Designing a minibinder for an archaeal Sm domain-containing protein

The target is an Sm domain-containing protein from Archaea. Its site spans helices and loops, where hydrophobic side chains lie among arginines.

Target sequence: MSYMDIGSRKFIAELSSMVNKKIIVRTTSNRSYTGTLLGYSTPSYSVVLSDVKDEEGHEYPRAVIYGHAITELFLAEEPLDMAELARRLEEIFPRMIKYYPEAKLITIMDRVKITESGIEGSGPIAERVRSIYERFLAEWKERKKE

Starting binder, 69 residues: QSRAEIEGDIEVFNEYLKANGKPELTSGMSAAEIRRLMREHPRFLRLVFEPFARNPEAYIDSIVAEVKR

The two are predicted to dock like this:
């Protein structure tokens, strides 16, 4: 697969794992912005953030920071423990969970997919699973603050 | 609870039943048989379906009604 650069694929995979996580972006103007990564563009790697704070305490519901202006990007929260999540989901959905450790992927009923960046799926089953997942995340994040 | 939510809940419960080697709910089942099958899995129903946790018998009634419609 000569067209696939392993280093570039790993870079994209790592950046994608930070989607929906709190990050810190530093710019060429020596400013820092903290917010939730909503997404990024290719090939420029500009980013869209939500709930953004700057160094002076100003708040913005959304911000775009163009890739050419970014010097560093840091993950500002602990990555989600997918193995623990899979164990907790198995308690709720016995024999209905498949966990793929290398892909950091959980599937439920072959209809819902959960990754480090969030949950994907549609329809009534996905909506029910999503509410359970969101409660788990909230509880897990509260425990990490201790 | 809307009819669309009840239909989705039936789909979820049927996937659970199938995964556990049990028959799925069908309109050909009697209301008594549907109630019996639901009452055999109270832990799953309580954990997954909030309306069941709040009022099990009312929830069971709504599922029976939708399956038998």
């Amino acid at each position: 697969m000569s067209y696939m650069d392993i280093g570039s694929r790993k870079f994209i995979a790592e950046l994608s794992s930070m989607v929906n996580k709190k990050i810190i972006v530093r710019t060429t103007s020596n400013r820092s912005y903290t917010g939730t990564l909503l997404g990024y563009s290719t090939p420029s790697y500009s980013v869209v953030l939500s709930d953004v704070k700057d160094e002076e305490g100003h708040e913005y519901p959304r911000a775009v920071i163009y890739g050419h202006a970014i010097t560093e990007l840091f993950l500002a929260e602990e990555p989600l423990d997918m193995a623990e999540l899979a164990r907790r989901l198995e308690e709720i959905f016995p024999r209905m969970i498949k966990y793929y450790p290398e892909a950091k992927l959980i599937t439920i009923m072959d209809r819902v997919k959960i990754t480090e960046s969030g949950i994907e799926g549609s329809g009534p089953i996905a909506e029910r699973v999503r509410s359970i997942y969101e409660r788990f995340l909230a509880e897990w994040k509260e425990r990490k603050k201790e | 609870q809307s009819r669309a939510e009840i239909e989705g809940d039936i789909e979820v419960f049927n996937e659970y039943l199938k995964a556990n080697g049990k028959p799925e709910l069908t309109s050909g089942m009697s209301a008594a048989e549907i109630r019996r099958l639901m009452r055999e899995h109270p832990r799953f129903l309580r954990l997954v379906f909030e309306p069941f946790a709040r009022n099990p018998e009312a929830y069971i009634d709504s599922i029976v009604a939708e399956v038998k419609r």

Binder helix 1 supplies most of the initial contacts, with others from helices 3 and 4. All structures and binding outcomes here are computed predictions, not laboratory measurements. Each candidate is compared with the incumbent, the best design so far. Residues belong to the binder unless marked as the target's.

Problem. In helix 1, Asp9 forms a salt bridge with target Arg128, and Ala19 grazes target Arg95 and Met96. How does Asp9Leu + Ala19Ile change affinity?

Solution. It is predicted to lower it, and no reliable binding pose emerges. Leucine cannot keep the salt bridge, and branched isoleucine may crowd the target loop, so either could be responsible.

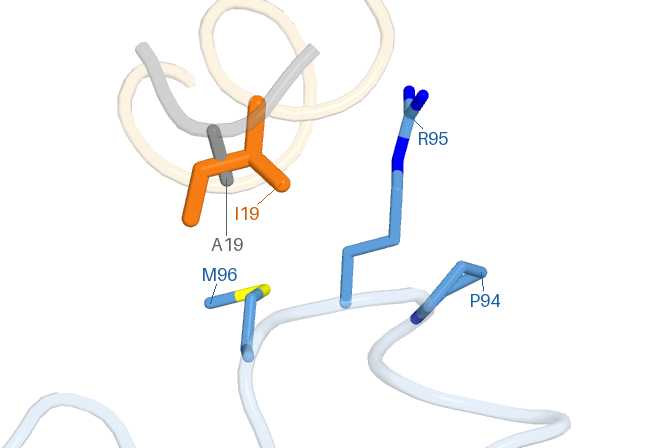
Ala19Ile, with the old side chain gray, the new one orange, and target Pro94, Arg95 and Met96 blue. Throughout, dashed lines are the polar contacts of just the one model drawn; the text counts only contacts that most of the models share.

Problem. Glu11 in helix 1 rests against target Ile125, while Ala19 skims target Arg95 and Met96. Gain, loss or no change from Glu11Arg + Ala19Met?

Solution. A predicted loss, with the binder's placement uncertain. An arginine-rich site may repel the added positive charge, or methionine may need more room than position 19 offers.

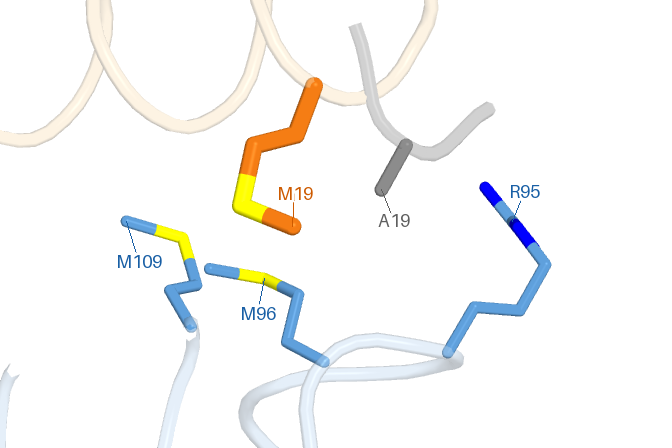
Ala19Met beside target Arg95, Met96 and Met109.

Problem. Glu15 in helix 1 lies against target Met109 and pairs with target Arg111. One turn along, Ala19 brushes target Arg95 and Met96. How should Glu15Val + Ala19Asp rank against the incumbent?

Solution. Below it in predicted binding, with no dependable contacts to inspect. A salt bridge is removed, and both new residues favor helices less than the old ones, which may unsettle helix 1.

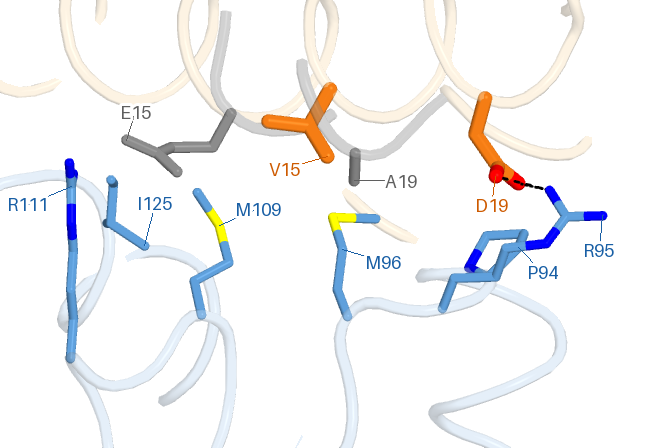
Glu15Val + Ala19Asp with target Arg95, Met96, Met109 and Arg111.

Problem. Lys22, in a loop, has no lasting target contact, and Glu50 in helix 4 forms a salt bridge with target Arg135. Is Lys22Leu + Glu50Pro at least as good as the incumbent?

Solution. Yes, it is predicted to surpass it, and both substitutions carry forward. Leu22 makes no steady contact, and Pro50 only grazes target Arg128. Elsewhere, Val12 gains packing against target Pro124, Phe44 meets target Phe93, and Asn20 hydrogen-bonds to the backbone of target Pro94, while Glu11 leaves target Ile125. Proline may restrict the backbone in a way that seats the binder better, though neither substitution is tested alone.

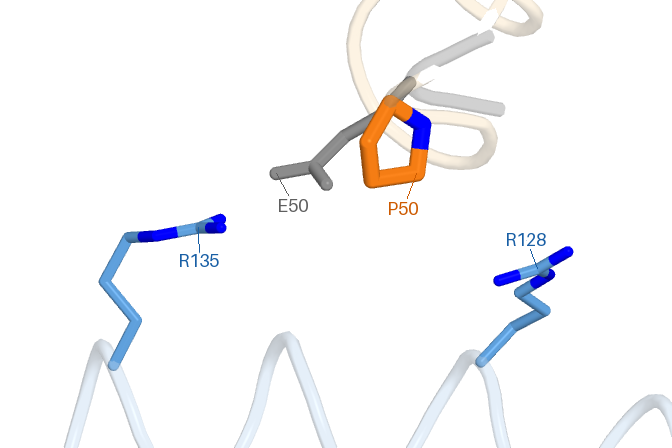
Glu50Pro with target Arg128 and Arg135.

Problem. His41 sits in a loop and makes no sustained contact with the target. Is His41Gln a gain, a loss or a wash?

Solution. A predicted gain, so the incumbent now carries Lys22Leu + His41Gln + Glu50Pro. Gln41 has no steady partner on the target either, so contacts do not explain the result.

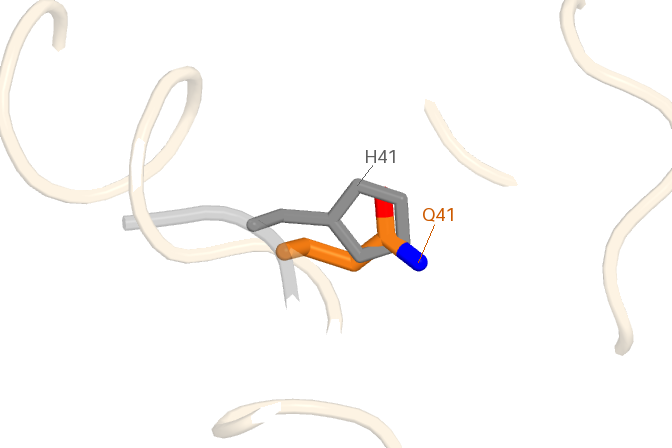
His41Gln, with no target residue close enough to draw.

Problem. In this incumbent, Glu11 pairs with target Arg111 and touches target Pro124, while Phe44 in helix 3 leans on target Phe93. How does Glu11Arg + Phe44Ile alter recognition of the target?

Solution. Predicted recognition worsens sharply, leaving no trustworthy pose. Arginine puts like charges where a salt bridge stood, and isoleucine gives up contact between two aromatic rings. Both plausibly contribute.

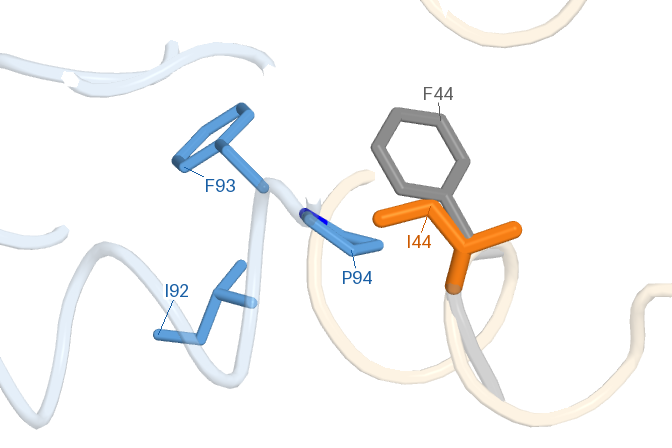
Phe44Ile laid onto the incumbent's pose, with target Ile92, Phe93 and Pro94.

Problem. Val12 in helix 1 nestles against target Pro124 and Ile125, and Arg43 in helix 3 just reaches target Glu91. How does Val12Ile + Arg43Asp change affinity?

Solution. It is expected to lower it greatly. Ile12 meets target Met109, Arg128 and Val129 instead, and Asp43 has no steady contact. Phe44 slips from target Phe93 to Pro94, and Val48 loses target Arg128. New contacts, from Glu11 to target Ile125 and from Leu47 to target Arg135, do not compensate. The larger isoleucine may shift the binder, or target Glu91 may repel the aspartate.

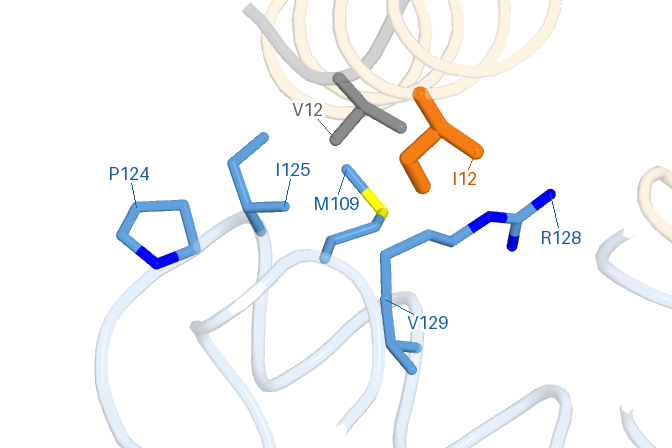
Val12Ile among target Met109, Pro124, Ile125, Arg128 and Val129.

Problem. Glu11 holds its salt bridge to target Arg111 and its contact with target Pro124. Gain, loss or no change from Glu11Pro?

Solution. A large predicted loss, without a convincing bound arrangement. Proline removes the negative charge and cannot donate a backbone hydrogen bond, so it probably distorts helix 1 as well as breaking the ion pair.

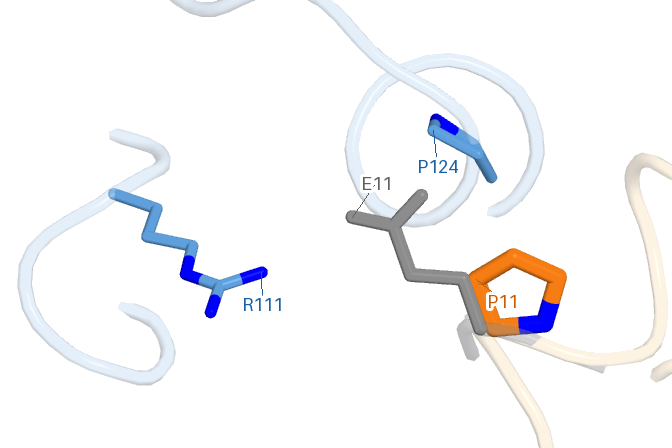
Glu11Pro beside target Arg111 and Pro124.

Problem. The branched side chain of Val12 touches both target Pro124 and Ile125. Where should Val12Ala rank against the incumbent?

Solution. Far below it in computed binding. Ala12 keeps only target Ile125, and both Asp9 and Val48 lose their hold on target Arg128. Glu15, Ala19 and Leu47 gain contacts with target Arg111, Met109 and Arg128, respectively. Valine's two extra methyl groups seem to fill a hydrophobic space that positions the wider interface.

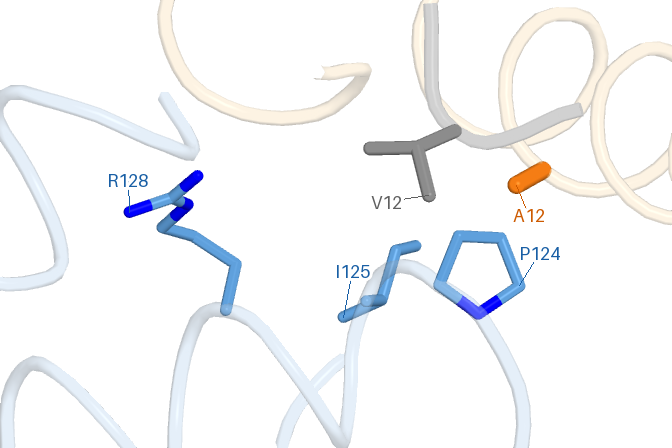
Val12Ala with target Pro124, Ile125 and Arg128.

Problem. Asp9 and Glu15 form salt bridges with target Arg128 and Arg111, respectively. Does Asp9Gln + Glu15Trp at least match the incumbent?

Solution. No, it is predicted to fall far short, and its pose is unresolved. Losing two negative charges probably weakens attraction to the arginines, and tryptophan may also be too bulky.

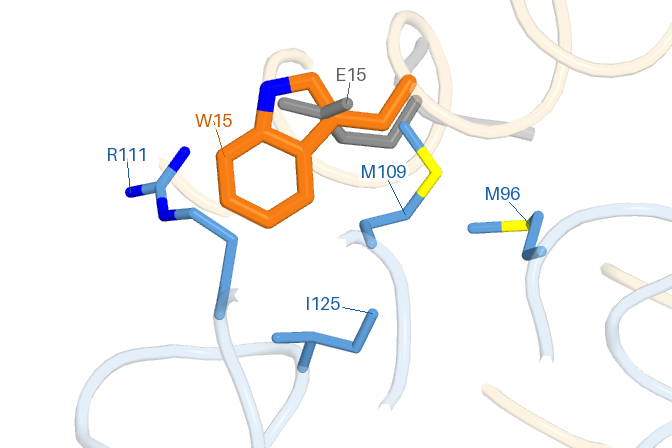
Glu15Trp with target Met96, Met109, Arg111 and Ile125.

Problem. Asp9 pairs with target Arg128, while Val48 in helix 3 presses against target Phe93 and Arg128. Is Asp9Asn + Val48Arg a gain, a loss or a wash?

Solution. A heavy predicted loss, with no reliable placement. Asparagine keeps aspartate's shape without its charge, and Arg48 would bring a long, positive side chain beside target Arg128. Either could disrupt this patch.

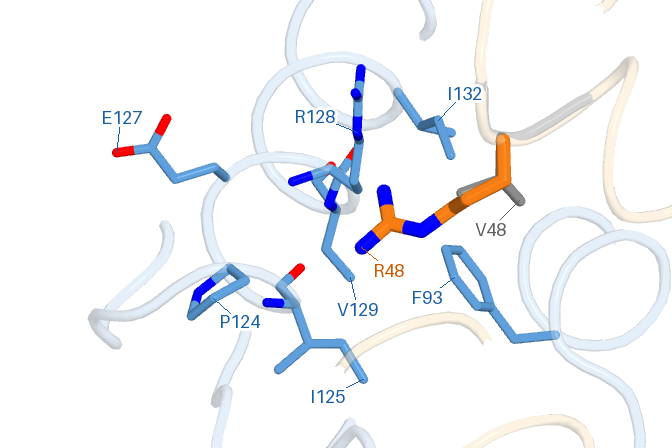
Val48Arg laid onto the incumbent's pose, with target Phe93, Ile125, Arg128 and Ile132.

Problem. Gln1, at the binder's tip, lightly touches target Arg128, and Tyr16 in helix 1 lies across target Pro94 and Met96. How does Gln1Glu + Tyr16Ile alter recognition?

Solution. Modelled recognition becomes much worse, and the new contacts are uncertain. Isoleucine probably cannot cover the target loop as tyrosine's broad ring does, although an effect of Glu1 cannot be excluded.

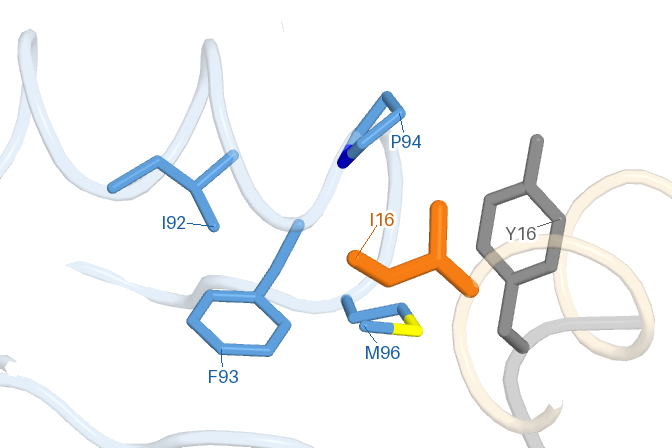
Tyr16Ile with target Ile92, Phe93, Pro94 and Met96.

Problem. Phe49, in the loop between helices 3 and 4, rests on target Arg128. How does Phe49Trp change affinity?

Solution. Predicted affinity drops steeply, and no clear pose remains. Both rings can interact well with arginine, so the likely difficulty is fitting the larger indole into this short turn.

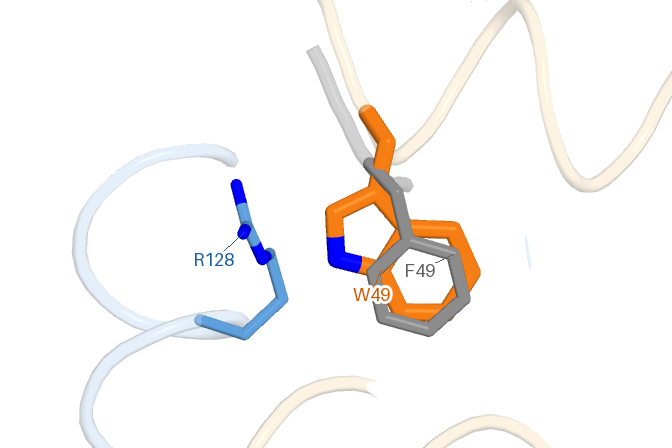
Phe49Trp beside target Arg128.

Problem. Glu11 engages target Arg111 and Pro124, and Phe49 lies against target Arg128. Gain, loss or no change from Glu11Pro + Phe49Leu?

Solution. A large computed loss, with the complex poorly defined. Glu11Pro does similar harm alone, so this candidate says little about leucine at position 49.

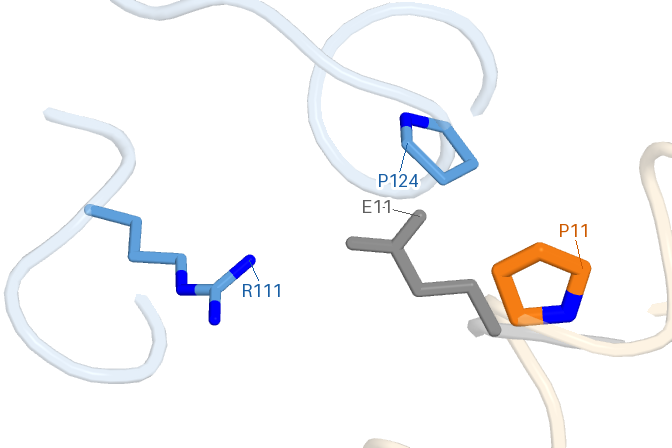
Glu11Pro with target Arg111 and Pro124.

Problem. Val12 fits against target Pro124 and Ile125, and Arg43 makes glancing contact with target Glu91. How should Val12Ile + Arg43Pro rank against the incumbent?

Solution. Far below it in predicted binding, with no settled pose. Proline may disturb helix 3, or isoleucine may overfill valine's space. Both candidates containing Ile12 also replace Arg43, so the causes remain entangled.

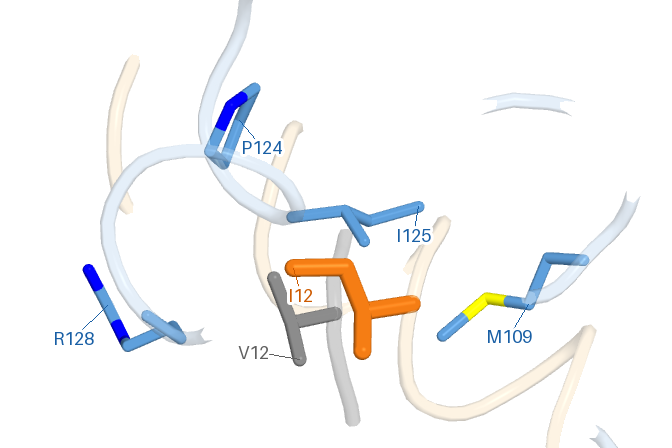
Val12Ile with target Met109, Pro124, Ile125 and Arg128.

Problem. Tyr16 covers target Pro94 and Met96, while Pro50 brushes target Arg128. Does Tyr16Val + Pro50Leu clear the bar set by the incumbent?

Solution. No, it is predicted to miss widely, and its contacts cannot be read reliably. Valine probably reaches too little of the target loop, while leucine may relax a useful backbone constraint.

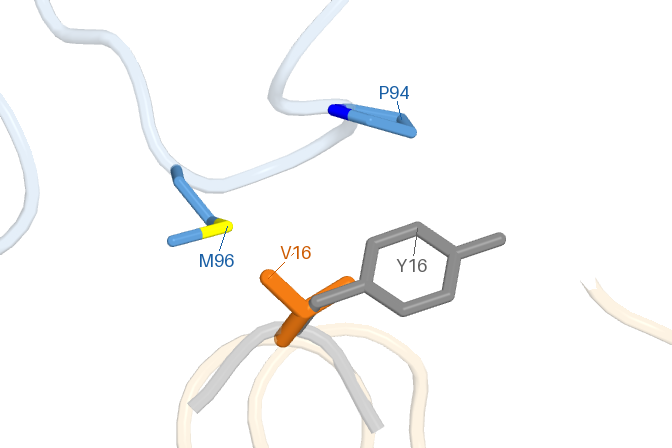
Tyr16Val beside target Pro94 and Met96.

Problem. Phe44 meets target Phe93, and Phe49 meets target Arg128. Is Phe44Leu + Phe49Met a gain, a loss or a wash?

Solution. A severe predicted loss, without a dependable pose. Both replacements remain hydrophobic, suggesting that at least one position needs the flat shape or aromatic character of phenylalanine.

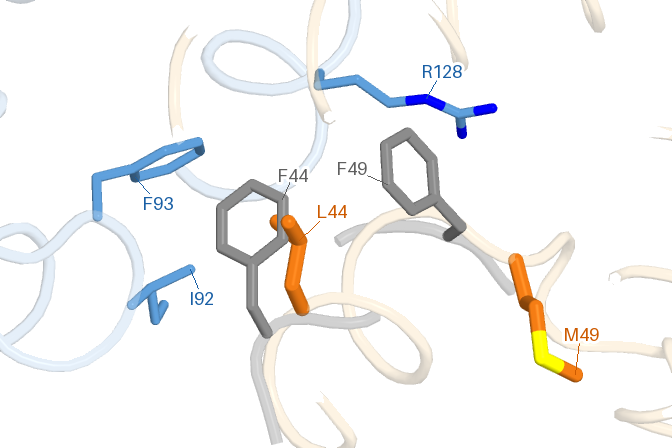
Phe44Leu + Phe49Met laid onto the incumbent's pose, with target Ile92, Phe93 and Arg128.

Problem. In helix 1, Glu15 pairs with target Arg111, and Asn20 hydrogen-bonds to the backbone of target Pro94. How does Glu15Leu + Asn20Gln alter recognition?

Solution. Predicted recognition improves, and this candidate becomes the incumbent. Leu15 packs against target Met109, Arg111 and Ile125, while Gln20 keeps the backbone hydrogen bond. Hydrophobic packing may repay the lost salt bridge, especially as Glu11 still pairs with target Arg111. Glutamine also suits helices better than asparagine, so either substitution could help.

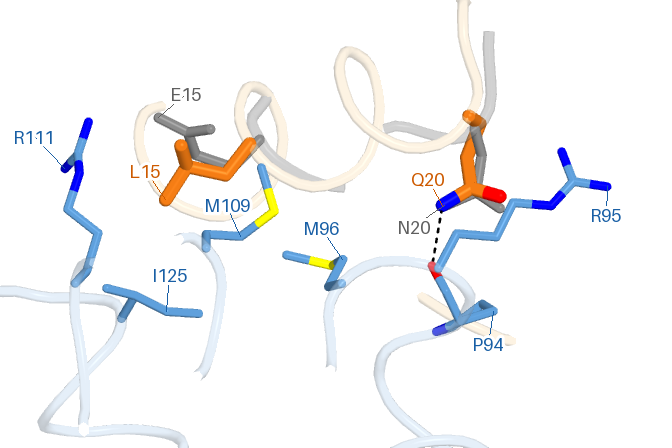
Glu15Leu + Asn20Gln with target Pro94, Met109, Arg111 and Ile125.

The best design overall carries Glu15Leu + Asn20Gln + Lys22Leu + His41Gln + Glu50Pro. It ranks far above the start in predicted binding, and its interface is modelled with confidence.

Final sequence: QSRAEIEGDIEVFNLYLKAQGLPELTSGMSAAEIRRLMREQPRFLRLVFPPFARNPEAYIDSIVAEVKR

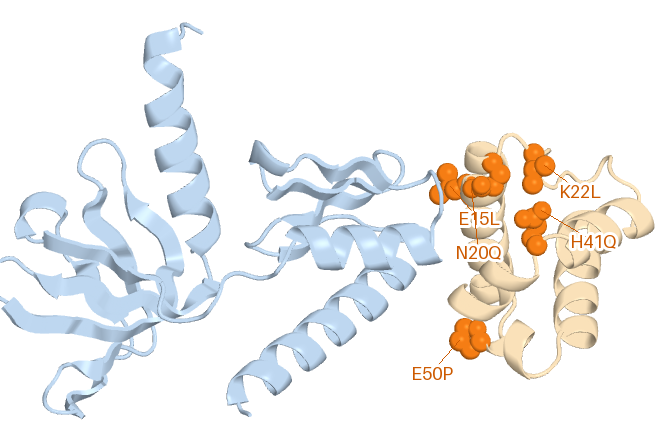
The final complex, with the target pale blue, the binder pale orange, and side chains that differ from the start as orange spheres.

The predictions favor a helix 1 that combines fitted hydrophobic residues with acidic partners for the target's arginines. Asp9 and Glu11 pair with target Arg128 and Arg111. Compact Val12 fits target Pro124 and Ile125, Leu15 reaches target Met109 and Ile125, and aromatic Tyr16 covers target Pro94 and Met96. Small Ala19 sits against target Arg95 and Met109, and an amide at position 20 bonds to the backbone of target Pro94.

They also favor a hydrophobic patch on helix 3 and the following loop: Phe44 against target Phe93, Leu47 against target Ile92, Val48 against target Phe93 and Arg128, and Phe49 against target Arg128. Gln41 and the Leu22 and Pro50 pair are worth keeping despite little direct contact.

The clearest things to avoid are proline at position 11, alanine at 12 and tryptophan at 49. With less certainty, because the substitutions come in pairs, the predictions also disfavor neutralizing Asp9, placing arginine at 11 or 48, enlarging Val12 or Ala19, and removing the aromatic rings at 16, 44 and 49.